# A nanobody against a DUF411 domain protein

An arginine in a loop of the target, a DUF411 domain-containing protein from Gammaproteobacteria, met the starting nanobody in two ways: it packed against a tyrosine and paired its charge with a glutamate. All structures and outcomes described here were computed, so they are plausible predictions that no experiment has checked.

Target sequence: MSTPIRTLAALALTTALAFHPALAEQLDRLVVHKSPTCGCCGKWIDHMEANGFAVTPIDVADLGRIKREHDIWPAYRSCHTAVGEQTGYIFEGHVPARIVARFLADPPADAKGLSVPAMPVGSPGMEVGDKFMPYEVLLLQKDGGSRVYARIDSPDDQY

Starting nanobody: EVQLVESGGGVVQPGGSLRLSCAASGFTVRYYEMYWYRQAAGIERELIASIFIGGSTYYVKSVKGRFTISRDNSENTMYLQMNSLRAEDTGLYYCATIIYDEELLGSVDHWGQGTLVTVSS

In silico complex, binder last:
Amino acid sequence: MSTPIRTLAALALTTALAFHPALAEQLDRLVVHKSPTCGCCGKWIDHMEANGFAVTPIDVADLGRIKREHDIWPAYRSCHTAVGEQTGYIFEGHVPARIVARFLADPPADAKGLSVPAMPVGSPGMEVGDKFMPYEVLLLQKDGGSRVYARIDSPDDQY
Amino acid sequence: EVQLVESGGGVVQPGGSLRLSCAASGFTVRYYEMYWYRQAAGIERELIASIFIGGSTYYVKSVKGRFTISRDNSENTMYLQMNSLRAEDTGLYYCATIIYDEELLGSVDHWGQGTLVTVSS
């Protein structure tokens, strides 16, 4: 299990001819709880994997229990609940991979995760032709509330 | 049960103003994104304005600067203030929201019945 090399020394450049295997940047593994019949969840998983996340999908009979255990209020809910295996952060719904990665790079102290409520058309995994509904990515707060983390006004804002 | 009821449509002259209301029940408007759509004759419904949970807004180019979406959380009601109305604003206006339904395991679009706005001299 390789980690990214973070430290560069000037003398280390003399070994540039020794090729290190390209480390796949393995972002936090996401455990994705979903119903067995959720097709858009599968497409979201594909999106996350294409963007460097490892995913473990888990089909659950009672997805509502998972959301209640994480204190995800009904207004913030979507078709799947992803939990970072190492970090414990919650990613509810079709959150763009770029935004998940940004959050994990510098998580706000009050945060327990992110949510895209419901399933806005055009969010990752919810593409329908050229249709797109602007949406917000909410920061889920440890106290149960939320605040805006990012605004997605066009498909290009998701990448 | 989620219900949305639009009101405030009517006939107005070009350059005039009109305020639409969308009374909501079965959910609390404070916690959900809400939308105004309009449908001119022979055209698909088009999104024209959104209000997000945090209160920020989105408008399509054809109405930006003329229309204002807002809500009153104490009345559980969303509004559309329409100023500088033009003939091309004539149409049926719908409020809408999208809510994840755990029984159906999917998002459900909820629509009002629509309220007619006619802009004519």
């Amino acid at each position: 299990m390789s980690t990214p090399i973070r430290t560069l020394a000037a003398l280390a450049l003399t070994t540039a001819l020794a090729f290190h295997p390209a480390l796949a940047e393995q972002l936090d593994r996401l455990v994705v709880h979903k119903s067995p019949t959720c097709g858009c969840c599968g497409k979201w998983i594909d999106h996350m994997e294409a963007n460097g996340f490892a995913v473990t999908p888990i089909d659950v009979a009672d997805l509502g229990r998972i959301k209640r255990e994480h204190d995800i209020w009904p207004a913030y809910r979507s078709c799947h609940t992803a939990v970072g295996e190492q970090t414990g952060y919650i990613f509810e719904g079709h959150v763009p991979a770029r935004i998940v990665a940004r959050f994990l790079a510098d998580p706000p102290a009050d945060a327990k995760g992110l949510s895209v409520p419901a399933m806005p058309v055009g969010s990752p995994g919810m593409e329908v032709g050229d249709k797109f509904m602007p949406y917000e990515v909410l920061l889920l707060q440890k106290d149960g509330g939320s605040r805006v983390y990012a605004r997605i006004d066009s498909p290009d804002d998701q990448y | 049960e989620v219900q949305l009821v639009e009101s405030g449509g009517g006939v107005v002259q070009p350059g005039g103003s009109l305020r639409l209301s969308c009374a909501a029940s079965g959910f609390t408007v404070r916690y959900y994104e809400m939308y105004w759509y309009r449908q001119a004759a022979g055209i698909e419904r088009e999104l024209i304005a959104s209000i997000f949970i945090g209160g920020s807004t989105y408008y399509v180019k054809s109405v930006k600067g003329r229309f204002t979406i807002s809500r009153d959380n104490s009345e559980n009601t969303m509004y559309l203030q329409m100023n500088s109305l033009r003939a091309e604003d004539t149409g049926l206006y719908y409020c809408a929201t999208i809510i994840y339904d755990e029984e159906l395991l999917g998002s459900v679009d909820h629509w009002g019945q629509g309220t007619l706005v006619t802009v004519s001299s």

Residues are numbered sequentially along each chain, without an antibody numbering scheme. The arginine was target R77, and its partners were Y100 and E102 in the binder's CDR3. CDR2 lay against target P134, Y135, E136 and R151, while CDR1 reached target A75 and M133. Each mutant was compared with its parent, the best design up to that point.

## CDR3 and the loops around target R77 and M119

The first mutant, Y100F/L105N in CDR3, ranked higher than the starting design. Without its hydroxyl, the ring at position 100 still lay against target R77, S78 and C79, and it also reached A118 and M119. Binder L105 had only grazed target S35, whereas asparagine hydrogen-bonded to it and packed against C79. Binder S107 lost its packing with target M119. Either change could have supplied the gain, and both were carried forward.

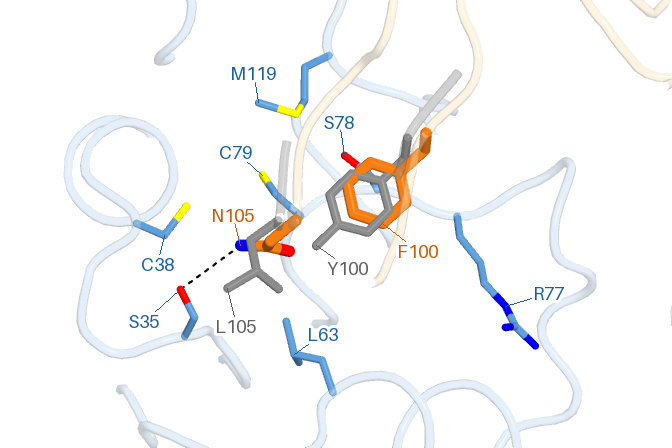
Y100F/L105N near target S35, R77, C79 and M119, with old side chains in gray, new ones in orange and target residues in blue. Dashes in these pictures mark polar contacts in a single prediction; the description keeps to bonds found in a majority of the models.

Y31W/F52D/S107L, with a change in each CDR, ranked far lower. The binder could not be placed reliably, leaving only the old contacts to interpret. F52 had covered target P134, Y135, E136 and R151, so aspartate probably removed a broad packing surface and brought negative charge near E136. Binder Y31 had brushed target A75 and Y76, and S107 had bonded to the backbone of target M119; changing them may also have contributed.

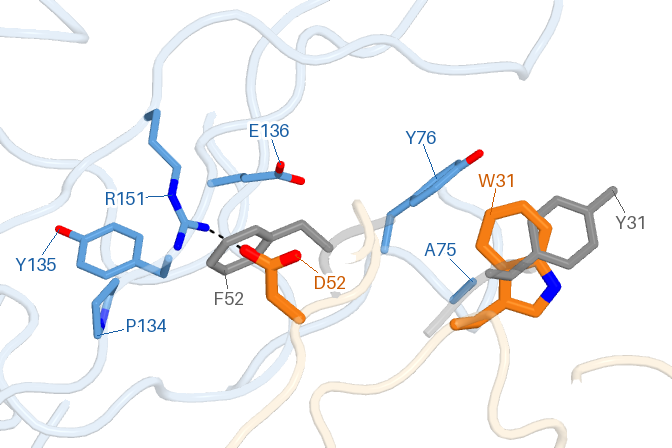
F52D and Y31W with target A75, Y76, P134, Y135, E136 and R151.

S107M alone was predicted to stabilize the complex greatly, and it became the parent. Serine's hydrogen bond to the target M119 backbone gave way to packing across R77, S78, C79, A118 and M119. A long, flexible, nonpolar side chain apparently suited the space between these loops.

The pose shifted too. Binder Y32 gained target P74, and in the framework E44 formed a salt bridge with target K131 while L47 met M133. Binder F52 and S56 let go of target R151, and I98 left M133. In this parent, binder F100 lay against target L63, G64, K67 and R77, and N105 hydrogen-bonded to the target backbone at V60, A61 and L63.

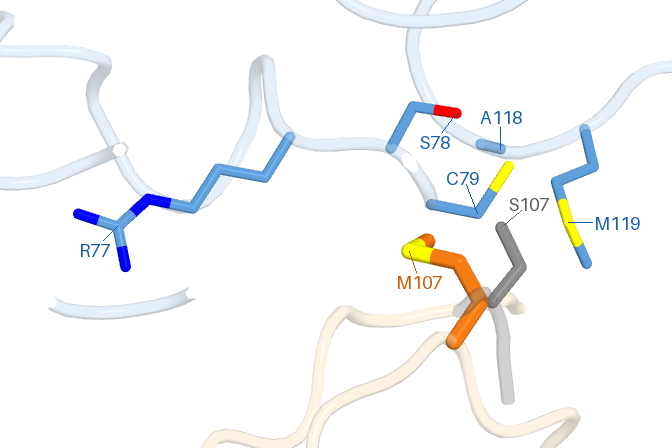
S107M among target R77, S78, C79, A118 and M119, with the old binder laid onto the new pose.

## CDR2 and CDR3 along the target's strands and helices

The CDR2 change I53F ranked far below the new parent. Isoleucine had fitted against target A75, Y76 and P117, while phenylalanine kept only Y76 and turned to L138. A backbone hydrogen bond appeared between binder G54 and target E136, but the salt bridge to target K131 was lost. The ring was probably too bulky for the spot that isoleucine had occupied.

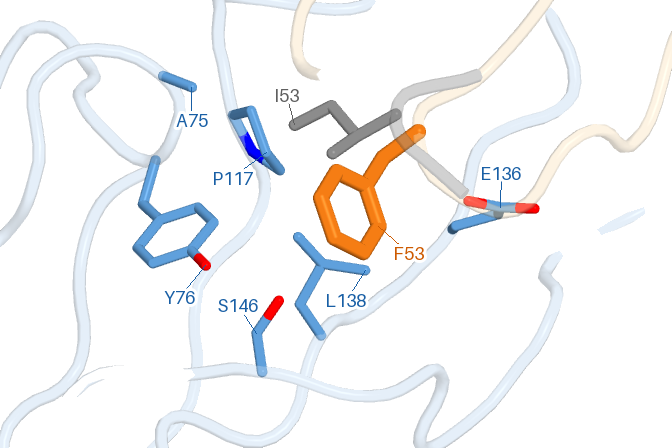
I53F beside target A75, Y76, P117, E136 and L138.

Strong destabilization was predicted for I53M/S56T/N105M. In CDR2, M53 exchanged target P117 for L138, and T56 added hydrogen bonds with target E136 and R151. In CDR3, M105 only skimmed target A61, D62 and L63, having no amide to reproduce asparagine's bonds to the backbone. The bridge to target K131 disappeared as well. These losses seem to have outweighed the added bonds, although the changes were not tested separately.

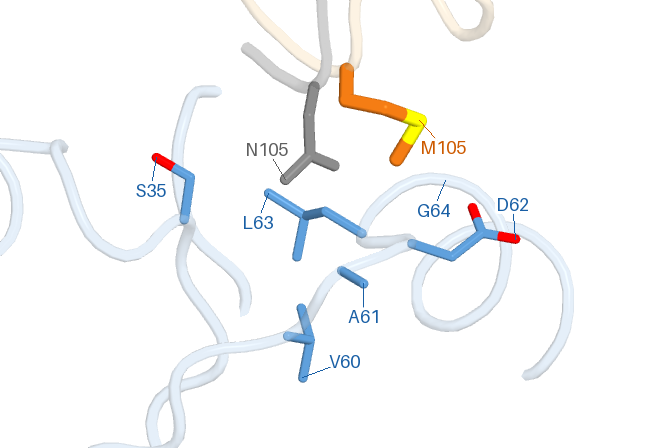
N105M next to target V60, A61, D62 and L63.

With F100V in CDR3, the design ranked far lower and had no dependable pose. Phenylalanine had spanned from target L63, G64 and K67 in a helix across to R77. A short, branched valine presumably could not cover that distance, which suggests that the ring helped to hold CDR3 in place.

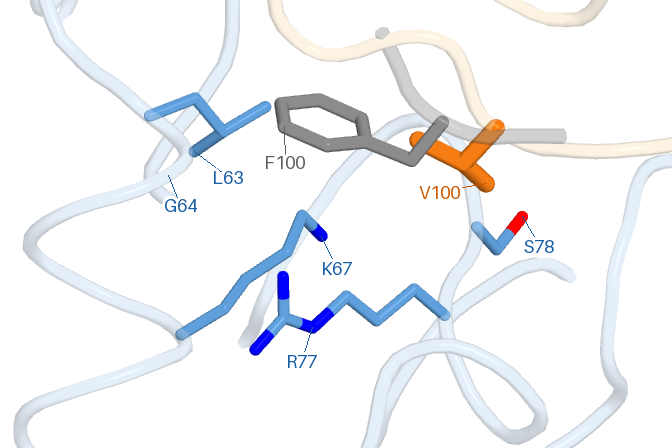
F100V with target L63, G64, K67 and R77.

F52M/N105F was predicted to destabilize the complex substantially. Methionine preserved the CDR2 packing against target Y135 and E136 and added P134, and its binder neighbours gained contacts with target E136 and L138. F105 rested on target A61 and D62 without the former backbone hydrogen bonds, and binder E102 came away from target G64. The missing bonds offer the simpler explanation, but a cost from F52M cannot be excluded.

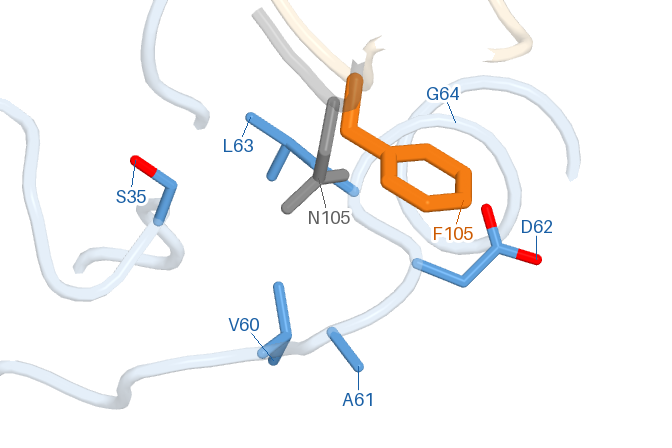
N105F alongside target V60, A61, D62, L63 and G64.

Enlarging the CDR3 ring with F100W lowered the ranking. Tryptophan touched the same target residues as phenylalanine, and the differences lay around it. Binder N105 traded its bond to target V60 for bonds to D62 and the G64 backbone, E102 lost target G64, and M107 lost target C79. The larger ring seems to have fitted only by displacing its neighbours.

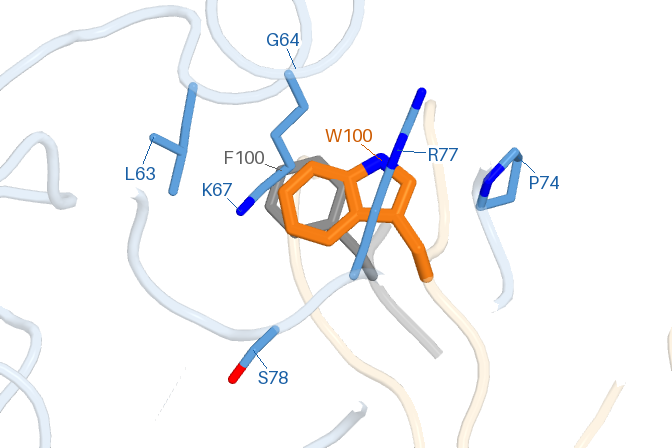
F100W against target L63, G64, K67 and R77.

Y58F in CDR2 left the ranking essentially unchanged, and the parent was retained. Either ring lay against target P134, so the tyrosine hydroxyl appeared to add little to this contact.

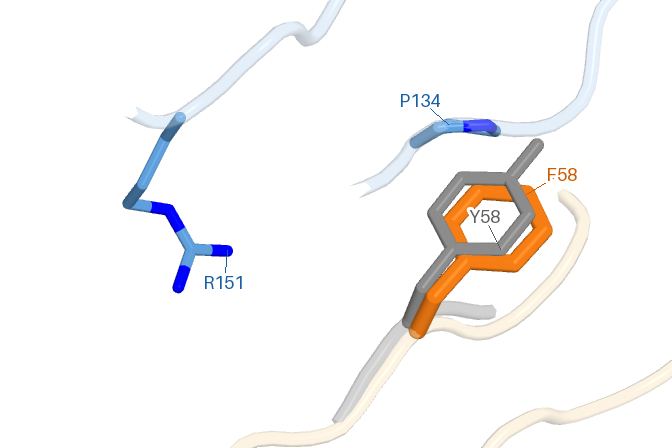
Y58F near target P134 and R151.

## CDR1, CDR3 and the surface on either side of target R77

Y32T/E33V/M107H ranked much lower than the parent. In CDR1, threonine gave up tyrosine's packing against target P74 and A75, and V33 found no lasting partner where glutamate had grazed target P117. H107 bonded to the backbone of target R77 and stayed against S78, A118 and M119, but no longer packed with R77 or C79. Binder F100 also lost target L63 and G64, and the K131 bridge broke. Packing thus thinned in both CDRs, and no single change can be blamed.

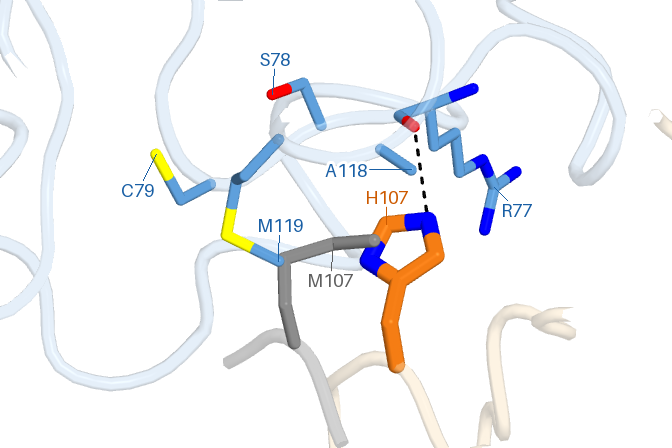
M107H among target R77, S78, C79, A118 and M119.

On its own, N105W was predicted to be strongly destabilizing. Tryptophan lay against target A61 and D62 in place of the hydrogen bonds to the V60, A61 and L63 backbone, and binder E102 lost target G64. This isolated change supported what the methionine and phenylalanine mutants had suggested: exposed backbone here is better matched by a small amide than by nonpolar bulk.

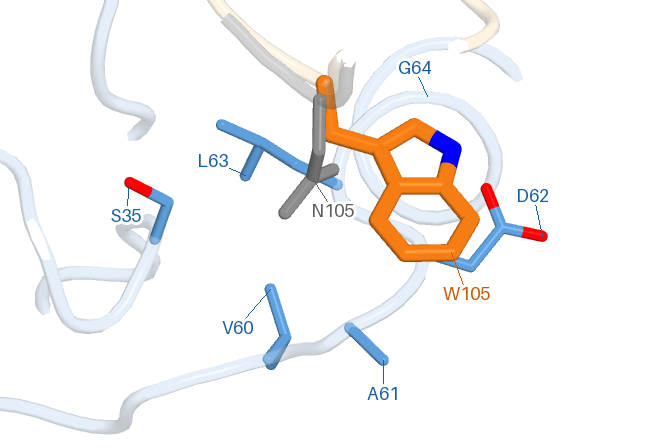
N105W beside target V60, A61, D62 and L63.

A large drop in rank followed I53L/F100W. Leucine, the same size as isoleucine but branched differently, held target Y76 and lost A75 and P117. W100 again kept the ring's partners while binder E102 lost target G64 and N105 moved from target V60 to D62. Binder Y32 also left target P74. Because F100W alone had cost less, I53L probably added a penalty, pointing to a need for shape as well as hydrophobicity at position 53.

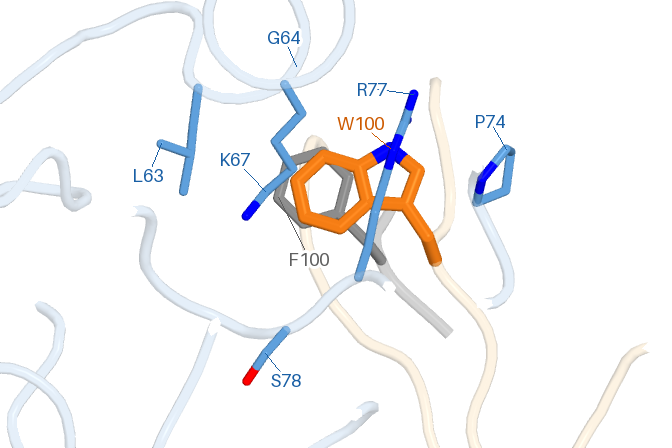
F100W, from I53L/F100W, with target L63, G64, K67, P74 and R77.

Y31L/Y32F/Y58F ranked higher and became the parent. In CDR1, L31 remained at the fringe of target A75 and F32 covered P74 and A75 as tyrosine had. In CDR2, F58 stayed on target P134. Each change replaced a tyrosine with a less polar residue, but the unchanged contacts do not explain the gain.

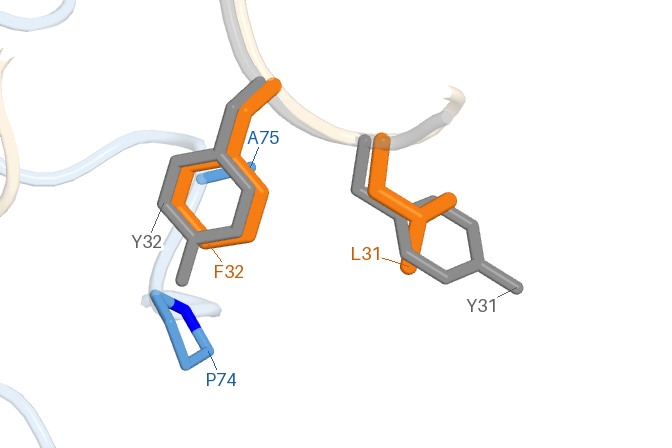
Y32F and Y31L next to target P74 and A75.

F32Y/N105G/M107E fell far below this parent in rank, and no trustworthy pose emerged. Glycine removed the side chain that had bonded to the target backbone around A61. Glutamate introduced a charge where methionine had packed against target C79, A118 and M119, and burying it would probably be costly even with R77 nearby. Both seem likelier causes than the hydroxyl restored near target P74 and A75.

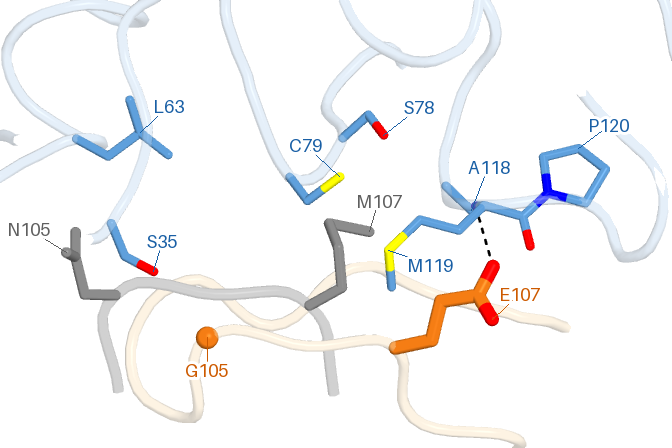
M107E and N105G with target S35, L63, S78, C79, A118 and M119.

F32Y/G54S/M107R was predicted to destabilize the complex. Y32 kept target A75 but lost P74, while S54 in CDR2 gained a hydrogen bond to target E136. R107 packed against target M119 and bonded to its backbone, abandoning the rest of methionine's partners. Binder F100 picked up target S78 and C79, and the framework contacts with target K131 and M133 vanished. This resembled the arrangement before S107M, suggesting that arginine could not support the shifted pose.

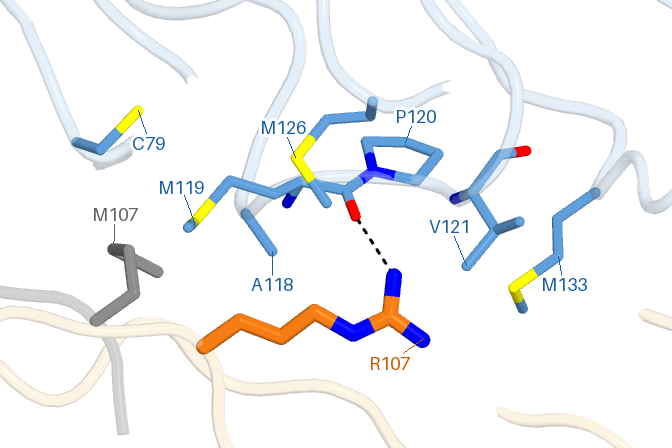
M107R near target C79, A118, M119, P120 and M133.

F32Y by itself ranked about level with the parent, which kept F32. Both rings packed against target P74 and A75. This makes F32Y an unlikely cause of the losses in the two preceding mutants. Since Y58F had also been neutral, Y31L may explain the gain from Y31L/Y32F/Y58F, although it was never tested alone.

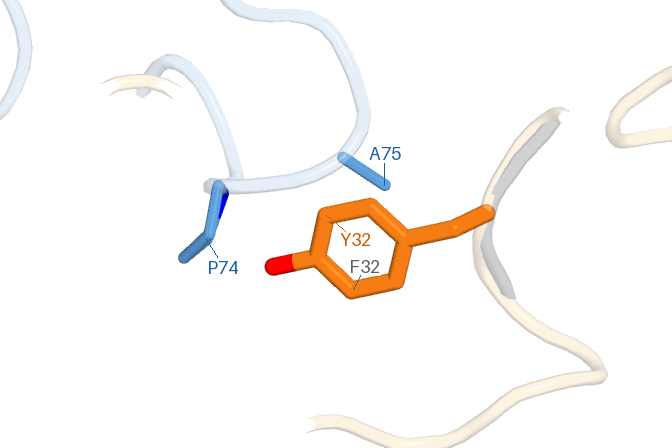
F32Y beside target P74 and A75.

## Around target M133 and P134

For Y35N in CDR1, the prediction was a large destabilization. Tyrosine had packed against target M133, which the shorter asparagine scarcely reached. CDR2 contacts changed too: I53 gained target L138 and G54 bonded to target E136, while T57 lost its backbone hydrogen bond with target R151. Aromatic rings pair well with methionine, and this one may also have helped to position the adjoining loop.

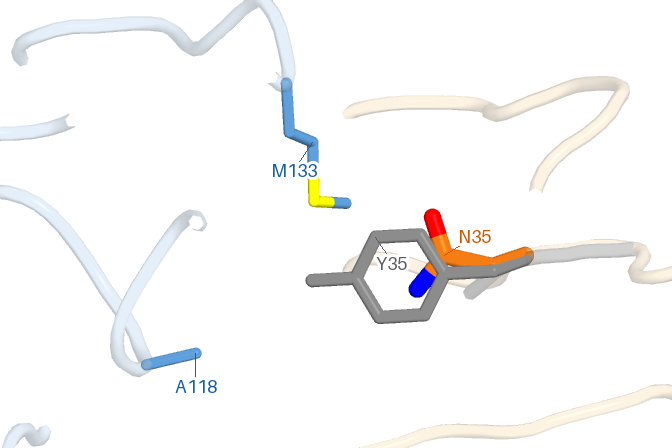
Y35N with target A118 and M133.

F58D/F100Y ranked below the parent. D58 stayed against target P134 and formed a salt bridge with R151, but it also came close to the negative charge of target D153. Y100 kept the ring's packing and bonded to the backbone of target G64, which binder E102 no longer touched. Charge repulsion, or the cost of stripping water from the new polar groups, may have outweighed the added bonds.

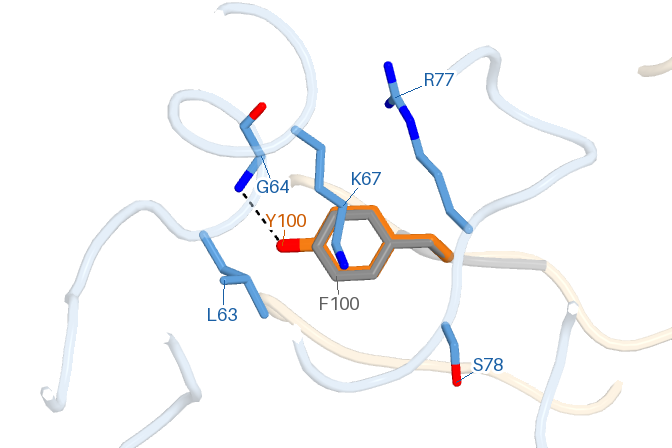
F100Y against target L63, G64, K67 and R77.

## The interface as a whole

The best design of the series was the Y31L/Y32F/Y58F mutant, which also inherited Y100F/L105N/S107M. It ranked far higher than the starting nanobody, and its interface was predicted with confidence.

Final nanobody: EVQLVESGGGVVQPGGSLRLSCAASGFTVRLFEMYWYRQAAGIERELIASIFIGGSTFYVKSVKGRFTISRDNSENTMYLQMNSLRAEDTGLYYCATIIFDEELNGMVDHWGQGTLVTVSS

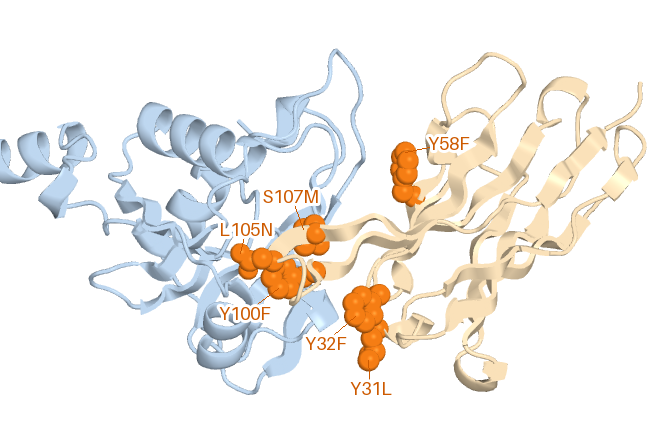
The whole final complex, with the target in pale blue, the binder in pale orange and side chains that differ from the start as orange spheres.

In CDR3, the predictions favored methionine at position 107, lying between the target's R77 to C79 stretch and A118 and M119. Serine ranked far lower there, and histidine, arginine, glutamate and leucine appeared only in combinations that lost ground. Position 100 did best with phenylalanine against the target helix, valine seeming too small and tryptophan too large. At 105, asparagine was favored for hydrogen bonds to the target backbone. Binder E102, which was never varied, formed salt bridges with target R68 and R77.

Elsewhere, the predictions favored tyrosine at 35 against target M133 and isoleucine at 53 against target A75, Y76 and P117. Keeping binder F52 looked prudent, although it was only ever changed in combination. Positions 32 and 58 accepted either phenylalanine or tyrosine, each against a target proline. The rankings argued against bulky side chains at 105, a different shape at 53, a short polar residue at 35 and, less directly, charge at 52, 58 or 107. They also favored preserving close packing over adding polar contacts, since several mutants gained hydrogen bonds and still ranked lower.